# Reading a minibinder interface on a Tr-type G domain

A tryptophan sits at the end of a target strand, offering a broad aromatic surface, and side chains from both helices of our starting minibinder gather around it. The target is a Tr-type G domain-containing protein from Planctomycetota, possibly just one domain of the full protein.

Target sequence: MTPMQKEEKHSINSPILHCNWKECEINIIDTPGYADFIRDTIPALVASETVLIVISAMNGIRVNTRKHWDLACQKGLGKIIVVTKVDGENINFHALLESIRNTFGNTCVPLNLPVGTGHDFRDVVNLLALPSPLQDGVAGDAHARHDALIETIVSADDALMEQYLGGKELDSAALQSCFVRAVAGGSVIPVLCCSNKRVDHRNY

Starting binder, 70 residues: ESTYINIFNDDNNLLISIRMRSDDEDEEVSDEEIEEFLKKLKEKFGDKISEEILNVIRVVLRFMYRLRRR

Structure prediction before any mutation:
Amino acid sequence: MTPMQKEEKHSINSPILHCNWKECEINIIDTPGYADFIRDTIPALVASETVLIVISAMNGIRVNTRKHWDLACQKGLGKIIVVTKVDGENINFHALLESIRNTFGNTCVPLNLPVGTGHDFRDVVNLLALPSPLQDGVAGDAHARHDALIETIVSADDALMEQYLGGKELDSAALQSCFVRAVAGGSVIPVLCCSNKRVDHRNY
Amino acid sequence: ESTYINIFNDDNNLLISIRMRSDDEDEEVSDEEIEEFLKKLKEKFGDKISEEILNVIRVVLRFMYRLRRR
Repeated sequence: MTPMQKEEKHSINSPILHCNWKECEINIIDTPGYADFIRDTIPALVASETVLIVISAMNGIRVNTRKHWDLACQKGLGKIIVVTKVDGENINFHALLESIRNTFGNTCVPLNLPVGTGHDFRDVVNLLALPSPLQDGVAGDAHARHDALIETIVSADDALMEQYLGGKELDSAALQSCFVRAVAGGSVIPVLCCSNKRVDHRNY
Repeated sequence: ESTYINIFNDDNNLLISIRMRSDDEDEEVSDEEIEEFLKKLKEKFGDKISEEILNVIRVVLRFMYRLRRR
């Protein structure tokens, strides 16, 4: 491999992968020097575009993580955080989640939680639909996280917030519609975790 | 009209942009359909697309299609 193969390319017009699947158009683009290329490589960002910011549980928040976050905020984009490799050794998911919230704000709320750590990792738990009973080893207080998730979602809709504070059960369809709007509008930043190990697909 | 999902992964120097077309229709996509698609991506790109990235795409597609269901 020569240094010339690492020279800057204008990737806007030359994606590494382009394919269509169902209603999705997928482009995979080589972007050395993330911040500068993102500004130049995707110049036609449209309204309602969402950015996935990937954080390895092994590495945590890095310099480029912050640059991607800042760019997304600057352009008014919706944001989703995906935490990968949660089955890694010496992972403290709670500490990482708190670091994310301290760094990027309390609107970053988990949508699922890992069950088990390191070699004991075996599943994830869906915080929107908590199983009963909960598995042993869920990373943190799943009921408290569920309540916080619901509160964050309904904060985007005054009527749902009033129902929630009044103790009423919330209509599932209304809650989901509010959640979609909150993500698109940036008032909720979902945090999803995943690993390479098999997990129950329903939990996420 | 169209929703774009852009994935930034520090470890692989890749930007993954997923464009979701109009949702004028409720369309359900099974987990098996998603897995078949991921298998084709892996076959086409081999070592250029890591299992980590495949898992991120999986999470994104499941999240997006679950949000579109009523």

Every structure and outcome here comes from computation, and nothing has been measured.

The binder's first strand pairs with the target backbone from T50 to V54, and its second runs along target residues E23 to T31. Its first helix covers that tryptophan, W21, while its second reaches a hydrophobic patch around target F179 and L192. Each variant is made from the best design so far, called the parent, and compared with it.

## The second strand and the first helix

Variant 1 combines L14->V, D23->T and K48->Y, and it ranks better than the starting design. The binder's K48, on the first helix, has no lasting contact with the target, whereas tyrosine lies against target I16, L17 and I28. On the second strand, V14 keeps leucine's contact with target I28 and adds a backbone hydrogen bond to T31. Loop position 23 stays out of the interface. An aromatic ring covering aliphatic side chains is a plausible source of the gain, though the edits are not tested separately. All three carry forward.

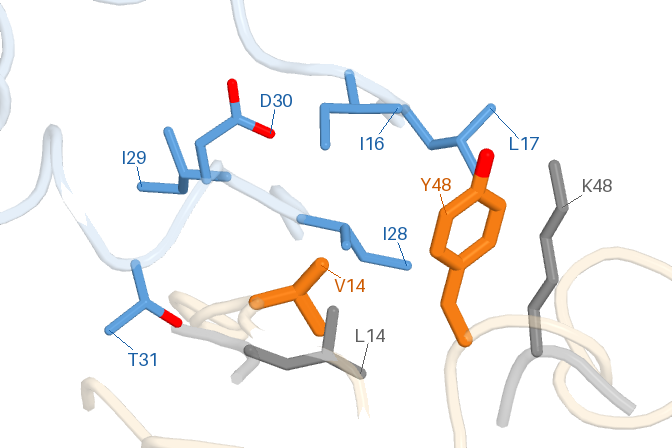
L14->V and K48->Y near target I16, L17, I28 and T31, with old side chains in gray, new ones in orange and target residues in blue. The close-ups each come from a single predicted structure, whose polar contacts are dashed; only those that persist from model to model count as bonds in the text.

With R19->I, F37->Y and E52->D, variant 2 underperforms the parent in silico. Isoleucine at binder position 19 preserves the strand pairing with target E25 but cannot form arginine's salt bridge to it. Tyrosine at 37 meets target W21 and I26 just as phenylalanine does. On the second helix, the shorter D52 keeps the salt bridge to target K85 but trades a hydrogen bond with T84 for one with N196. Either lost polar interaction could matter, and the parent stays.

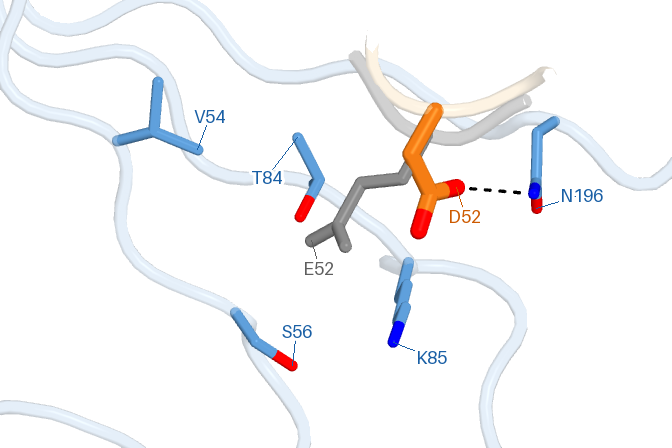
E52->D beside target T84, K85 and N196.

Variant 3 carries T3->I, E33->S and L41->I and is expected to be a weaker binder. Serine removes the salt bridge between the binder's first helix and target K22, which is the most visible cost. Binder position 41 also loses its faint contact with target C19, while position 3 only grazes target S48 with either side chain. These edits are dropped.

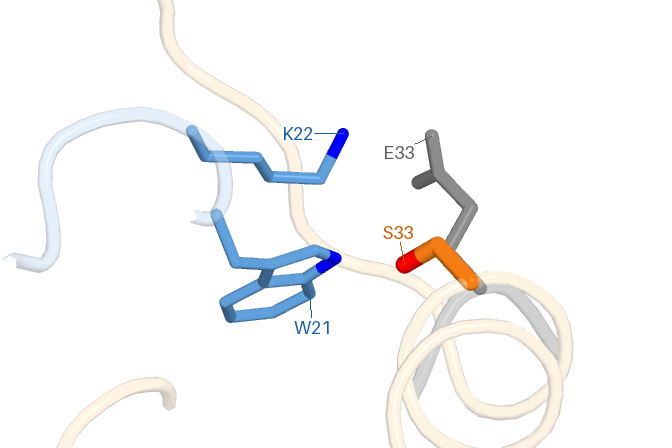
E33->S next to target W21 and K22.

## Along the paired strands

T3->H, D31->T and L67->H make up variant 4, which ranks worse. Histidine at binder position 3 does engage the target, resting against S48, E49 and T50 and hydrogen bonding to T50. Position 31 gives up a marginal contact with target H201. At the end of the second helix, L67 covers target F179 and V180, but histidine leaves them and makes only a backbone hydrogen bond to Q176. Uncovering that greasy patch may outweigh the new strand contacts. The parent is kept.

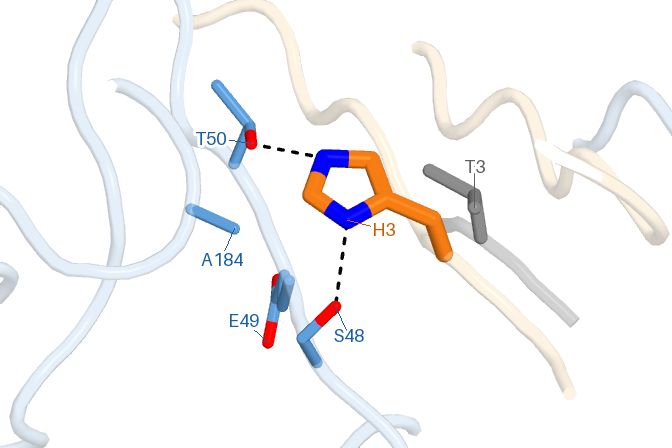
T3->H alongside target S48, E49 and T50.

Variant 5, with Y4->W, Y48->E and I49->K, underperforms in silico and is set aside. Tryptophan at binder position 4 leans on target A47 instead of E49 and loses the backbone pairing with S48. The other edits put charges where the binder meets target I16, L17 and I28, and neither new side chain keeps those contacts. The whole binder settles differently, and its F37 leaves target W21 and I26. Charged groups are costly to bury, so they probably suit this surface poorly.

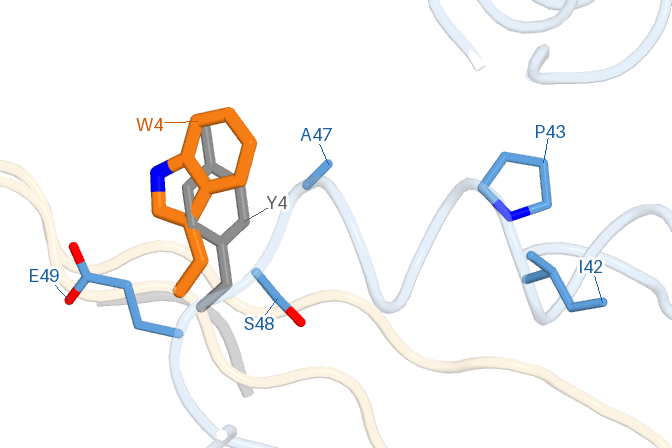
Y4->W among target I42, A47, S48 and E49.

Variant 6 makes the single edit S17->N and is expected to be a much stronger binder. Both residues pair the binder's second strand with target N27 through the backbone, but asparagine also reaches the target's F37. Elsewhere, binder F8 gains contact with target L71 and binder D10 hydrogen bonds to target H68, while binder R19 lies less closely against target E25. The gain belongs to this edit, perhaps because the longer side chain helps seat the strands against the neighboring target helices. This becomes the parent.

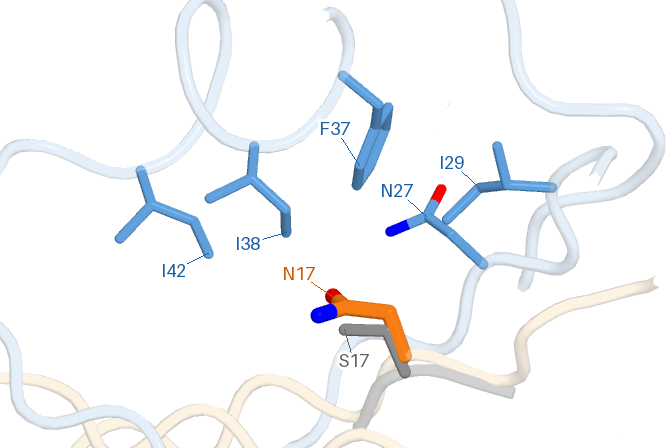
S17->N with target N27, I29, F37 and I38.

In variant 7, I7->V, R21->K and F37->Y together rank far worse. None of the new side chains holds on to the target. Binder position 7 loses target L52, position 21 loses its backbone pairing with E23 and salt bridge to E25, and position 37 loses W21 and I26. Each edit looks conservative, yet the binder moves as a whole, which makes the damage hard to assign. None is retained.

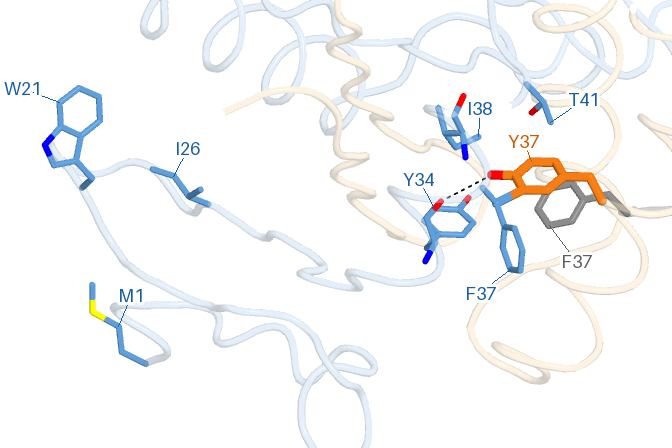
The binder's F37->Y, shown with target W21, I26, Y34 and F37.

## The second helix and the strands beside it

Variant 8 brings L15->K, D31->G and V60->L, and it underperforms by a wide margin in silico. Lysine keeps the binder's backbone pairing with target I29 but loses leucine's contact with the Y34 ring. Glycine at 31 nearly lets go of target H201 and may also loosen the binder's first helix. On the second helix, L60 meets target L52 as valine does, though its extra bulk could crowd the interface. The first strand gains backbone hydrogen bonds, but the parent remains ahead.

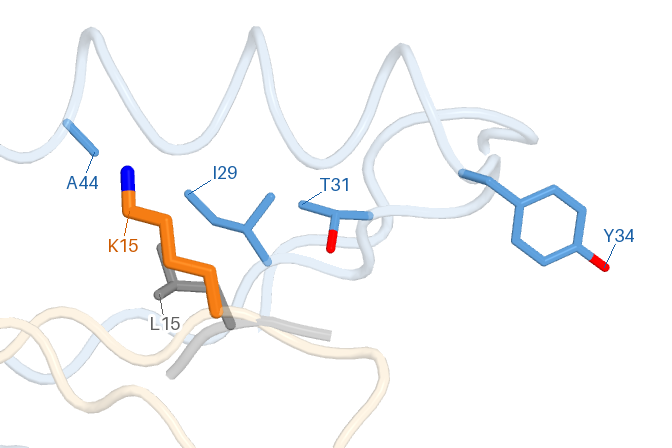
L15->K near target I29, T31 and Y34.

Combining I5->V, V14->L and R66->M gives variant 9, expected to be a much weaker binder. The binder's R66 hydrogen bonds to the backbone of target H201 and R202 and lies against Y204. Methionine loses all of this, leaving a backbone hydrogen bond to target Q176. Binder V5 still touches target L52, and L14 still touches I28 but lacks valine's backbone bond to T31. Binder F8 also slips off target T31 and L71. With losses so scattered, no single edit takes the blame, and all are discarded.

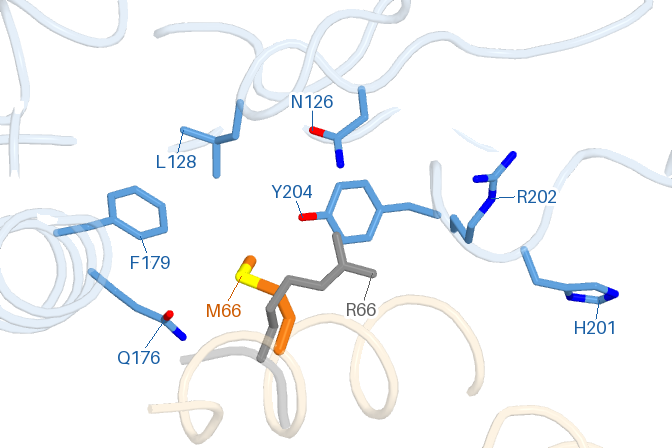
R66->M amid target Q176, H201, R202 and Y204.

Variant 10 has F8->V, V60->T and L67->M, and it outperforms the parent in silico. Phenylalanine at binder position 8 contacts target T31, V51, H68 and L71. Valine instead fits against Y34, I53 and H68, and its backbone pairs with target L52 and V54. A compact, strand-favoring residue may let the sheet close more neatly. T60 retains the contact with target L52, and M67 still covers target F179 and V180, so either could also contribute. All three edits join the parent.

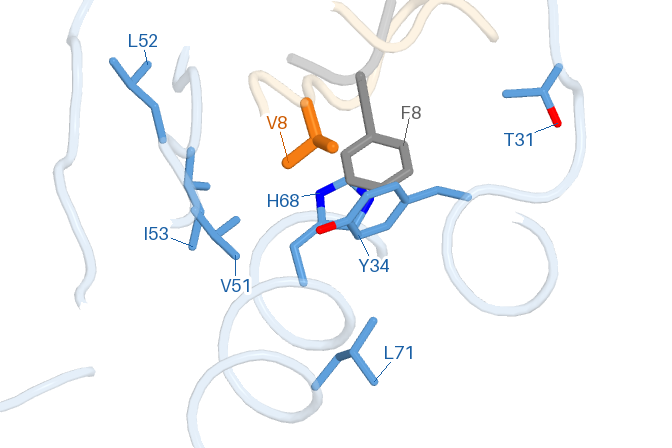
F8->V surrounded by target Y34, V51, L52, I53 and H68.

## The rim of the interface

Variant 11, made with Y4->V, F37->H and R70->N, ranks about level with the parent. Binder V4 keeps the pairing with target T50 but no longer reaches V46. Histidine at 37 stays on target W21 while giving up C19 and I26, and binder L61 picks up I26, possibly compensating. The terminal N70 touches target Q176, where arginine has no regular partner. The parent is unchanged.

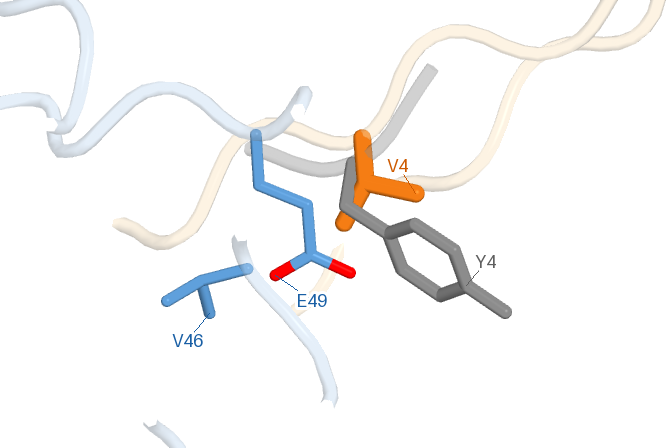
Y4->V beside target V46 and E49.

K39->E, E51->D and R66->W leave variant 12 with about the same expected binding strength. Binder position 39 remains off the target, and position 51 still only brushes N196. Tryptophan at 66 exchanges arginine's contacts with target R202 and Y204 for a place against L128, Q176 and F179, while binder M67 loses F179. This looks like an even trade, and it is not adopted.

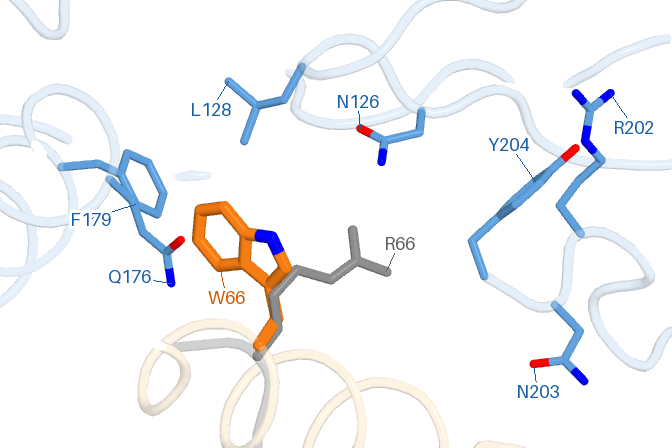
R66->W with target L128, Q176, F179 and Y204.

Variant 13 joins L15->I and I49->L to R66->W and performs much like the parent in silico. The aliphatic swaps preserve most of what these binder positions do: I15 keeps target I29 and Y34, though not the target's F37, and L49 keeps I28. Tryptophan makes the same exchange as before, suggesting that position 66 has more than one workable arrangement. The parent stands.

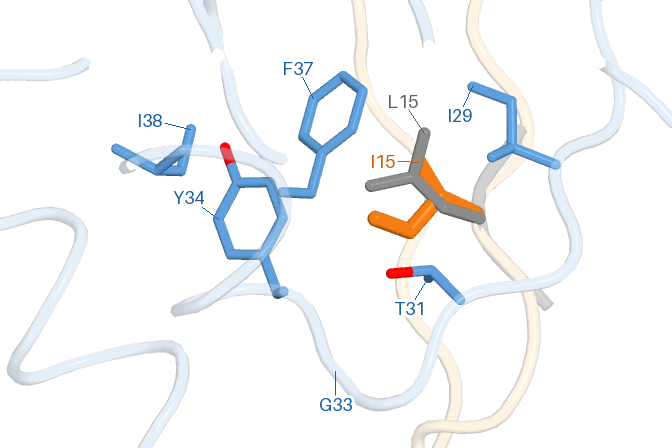
L15->I near target I29, Y34 and F37.

## Loops, tail and helix contacts

For variant 14, the edits are D11->E, N13->K and F37->L, and the ranking hardly moves. In the loop between the binder's strands, the longer E11 switches its salt bridge from target R62 to K85 and hydrogen bonds to N59. K13 keeps the backbone pairing with target T31, while its side chain moves from T31 and P32 to the target's F37. Binder L37 holds W21 but not C19 or I26. Gains and losses seem to cancel, and nothing carries forward.

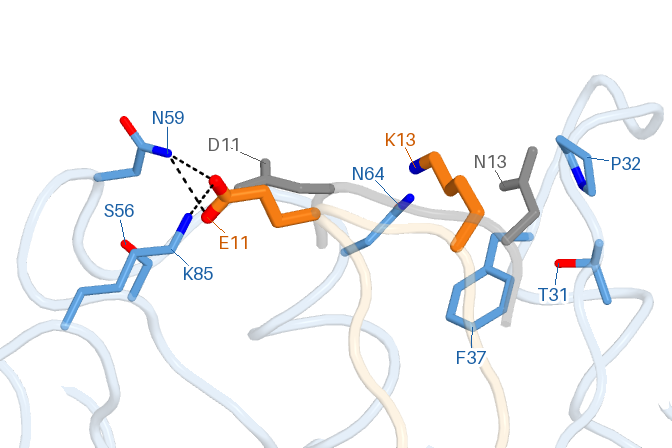
N13->K and D11->E with target T31, P32, F37, N59 and K85.

Variant 15 contains only R70->N and is expected to bind about as well as the parent. The binder's last residue again goes from no stable contact to touching target Q176, and binder N12 picks up target Y34 and N64. Extra contacts at the edge evidently need not improve a prediction. Arginine stays.

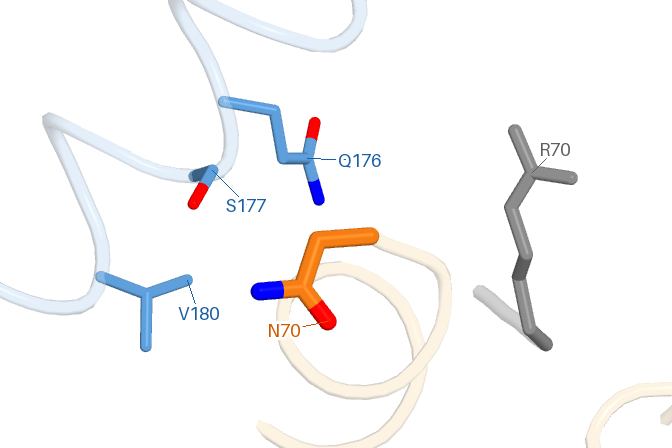
R70->N near target Q176, S177 and V180, with the old binder overlaid on the new pose.

Variant 16 combines M20->Y, F37->H and E52->Q, and it ranks far worse. Tyrosine at binder position 20 lies against target E23 instead of C24, and H37 again retains only W21. Glutamine at 52 keeps the hydrogen bond to target T84 but has no charge to pair with K85. Since F37->H is tolerated in variant 11, suspicion falls on the other two edits or on the combination. The parent is retained.

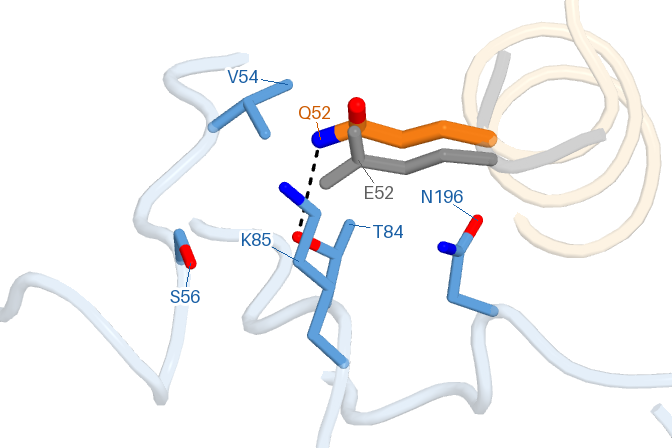
E52->Q beside target T84, K85 and N196.

## The whole interface

The best design is variant 10, which ranks far better than the start and has a confidently predicted interface. It carries F8->V, L14->V, S17->N, D23->T, K48->Y, V60->T and L67->M.

Final binder: ESTYINIVNDDNNVLINIRMRSTDEDEEVSDEEIEEFLKKLKEKFGDYISEEILNVIRVTLRFMYRMRRR

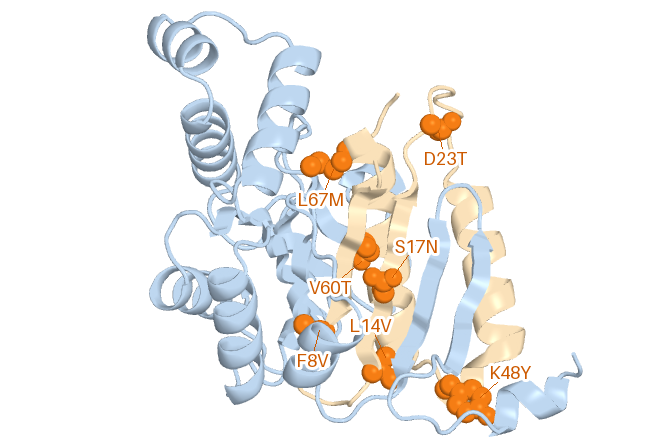
The final complex, with the target in pale blue, the binder in pale orange and side chains that differ from the start as orange spheres.

## What this target wants

The predictions favor a binder that pairs its backbone with both target strands and covers the hydrophobic surfaces around them. Asparagine at binder position 17 has the clearest support, as the only improvement made by a lone edit. Grouped edits suggest valine at 8 and 14, an aliphatic residue at 15 against target Y34, and tyrosine at 48 with isoleucine or leucine at 49 near target I16 and I28. They also favor valine or threonine at 60 against target L52, and leucine or methionine at 67 over F179 and V180.

Against target W21, the best design keeps phenylalanine at binder position 37. Leucine and histidine can be tolerated there, while tyrosine appears only in variants that rank worse. Among polar contacts, the predictions favor binder glutamates at 33 and 52, facing target K22 and K85, and arginines at 19 and 21 along target E23 to E25. Binder position 66 accepts arginine or tryptophan, and position 70 does equally well with arginine or asparagine.

The changes to avoid, all inferred from combined edits, are charges at binder positions 15, 48 and 49, histidine at 67, methionine at 66, and the removal of salt bridges to target K22, E25 and K85.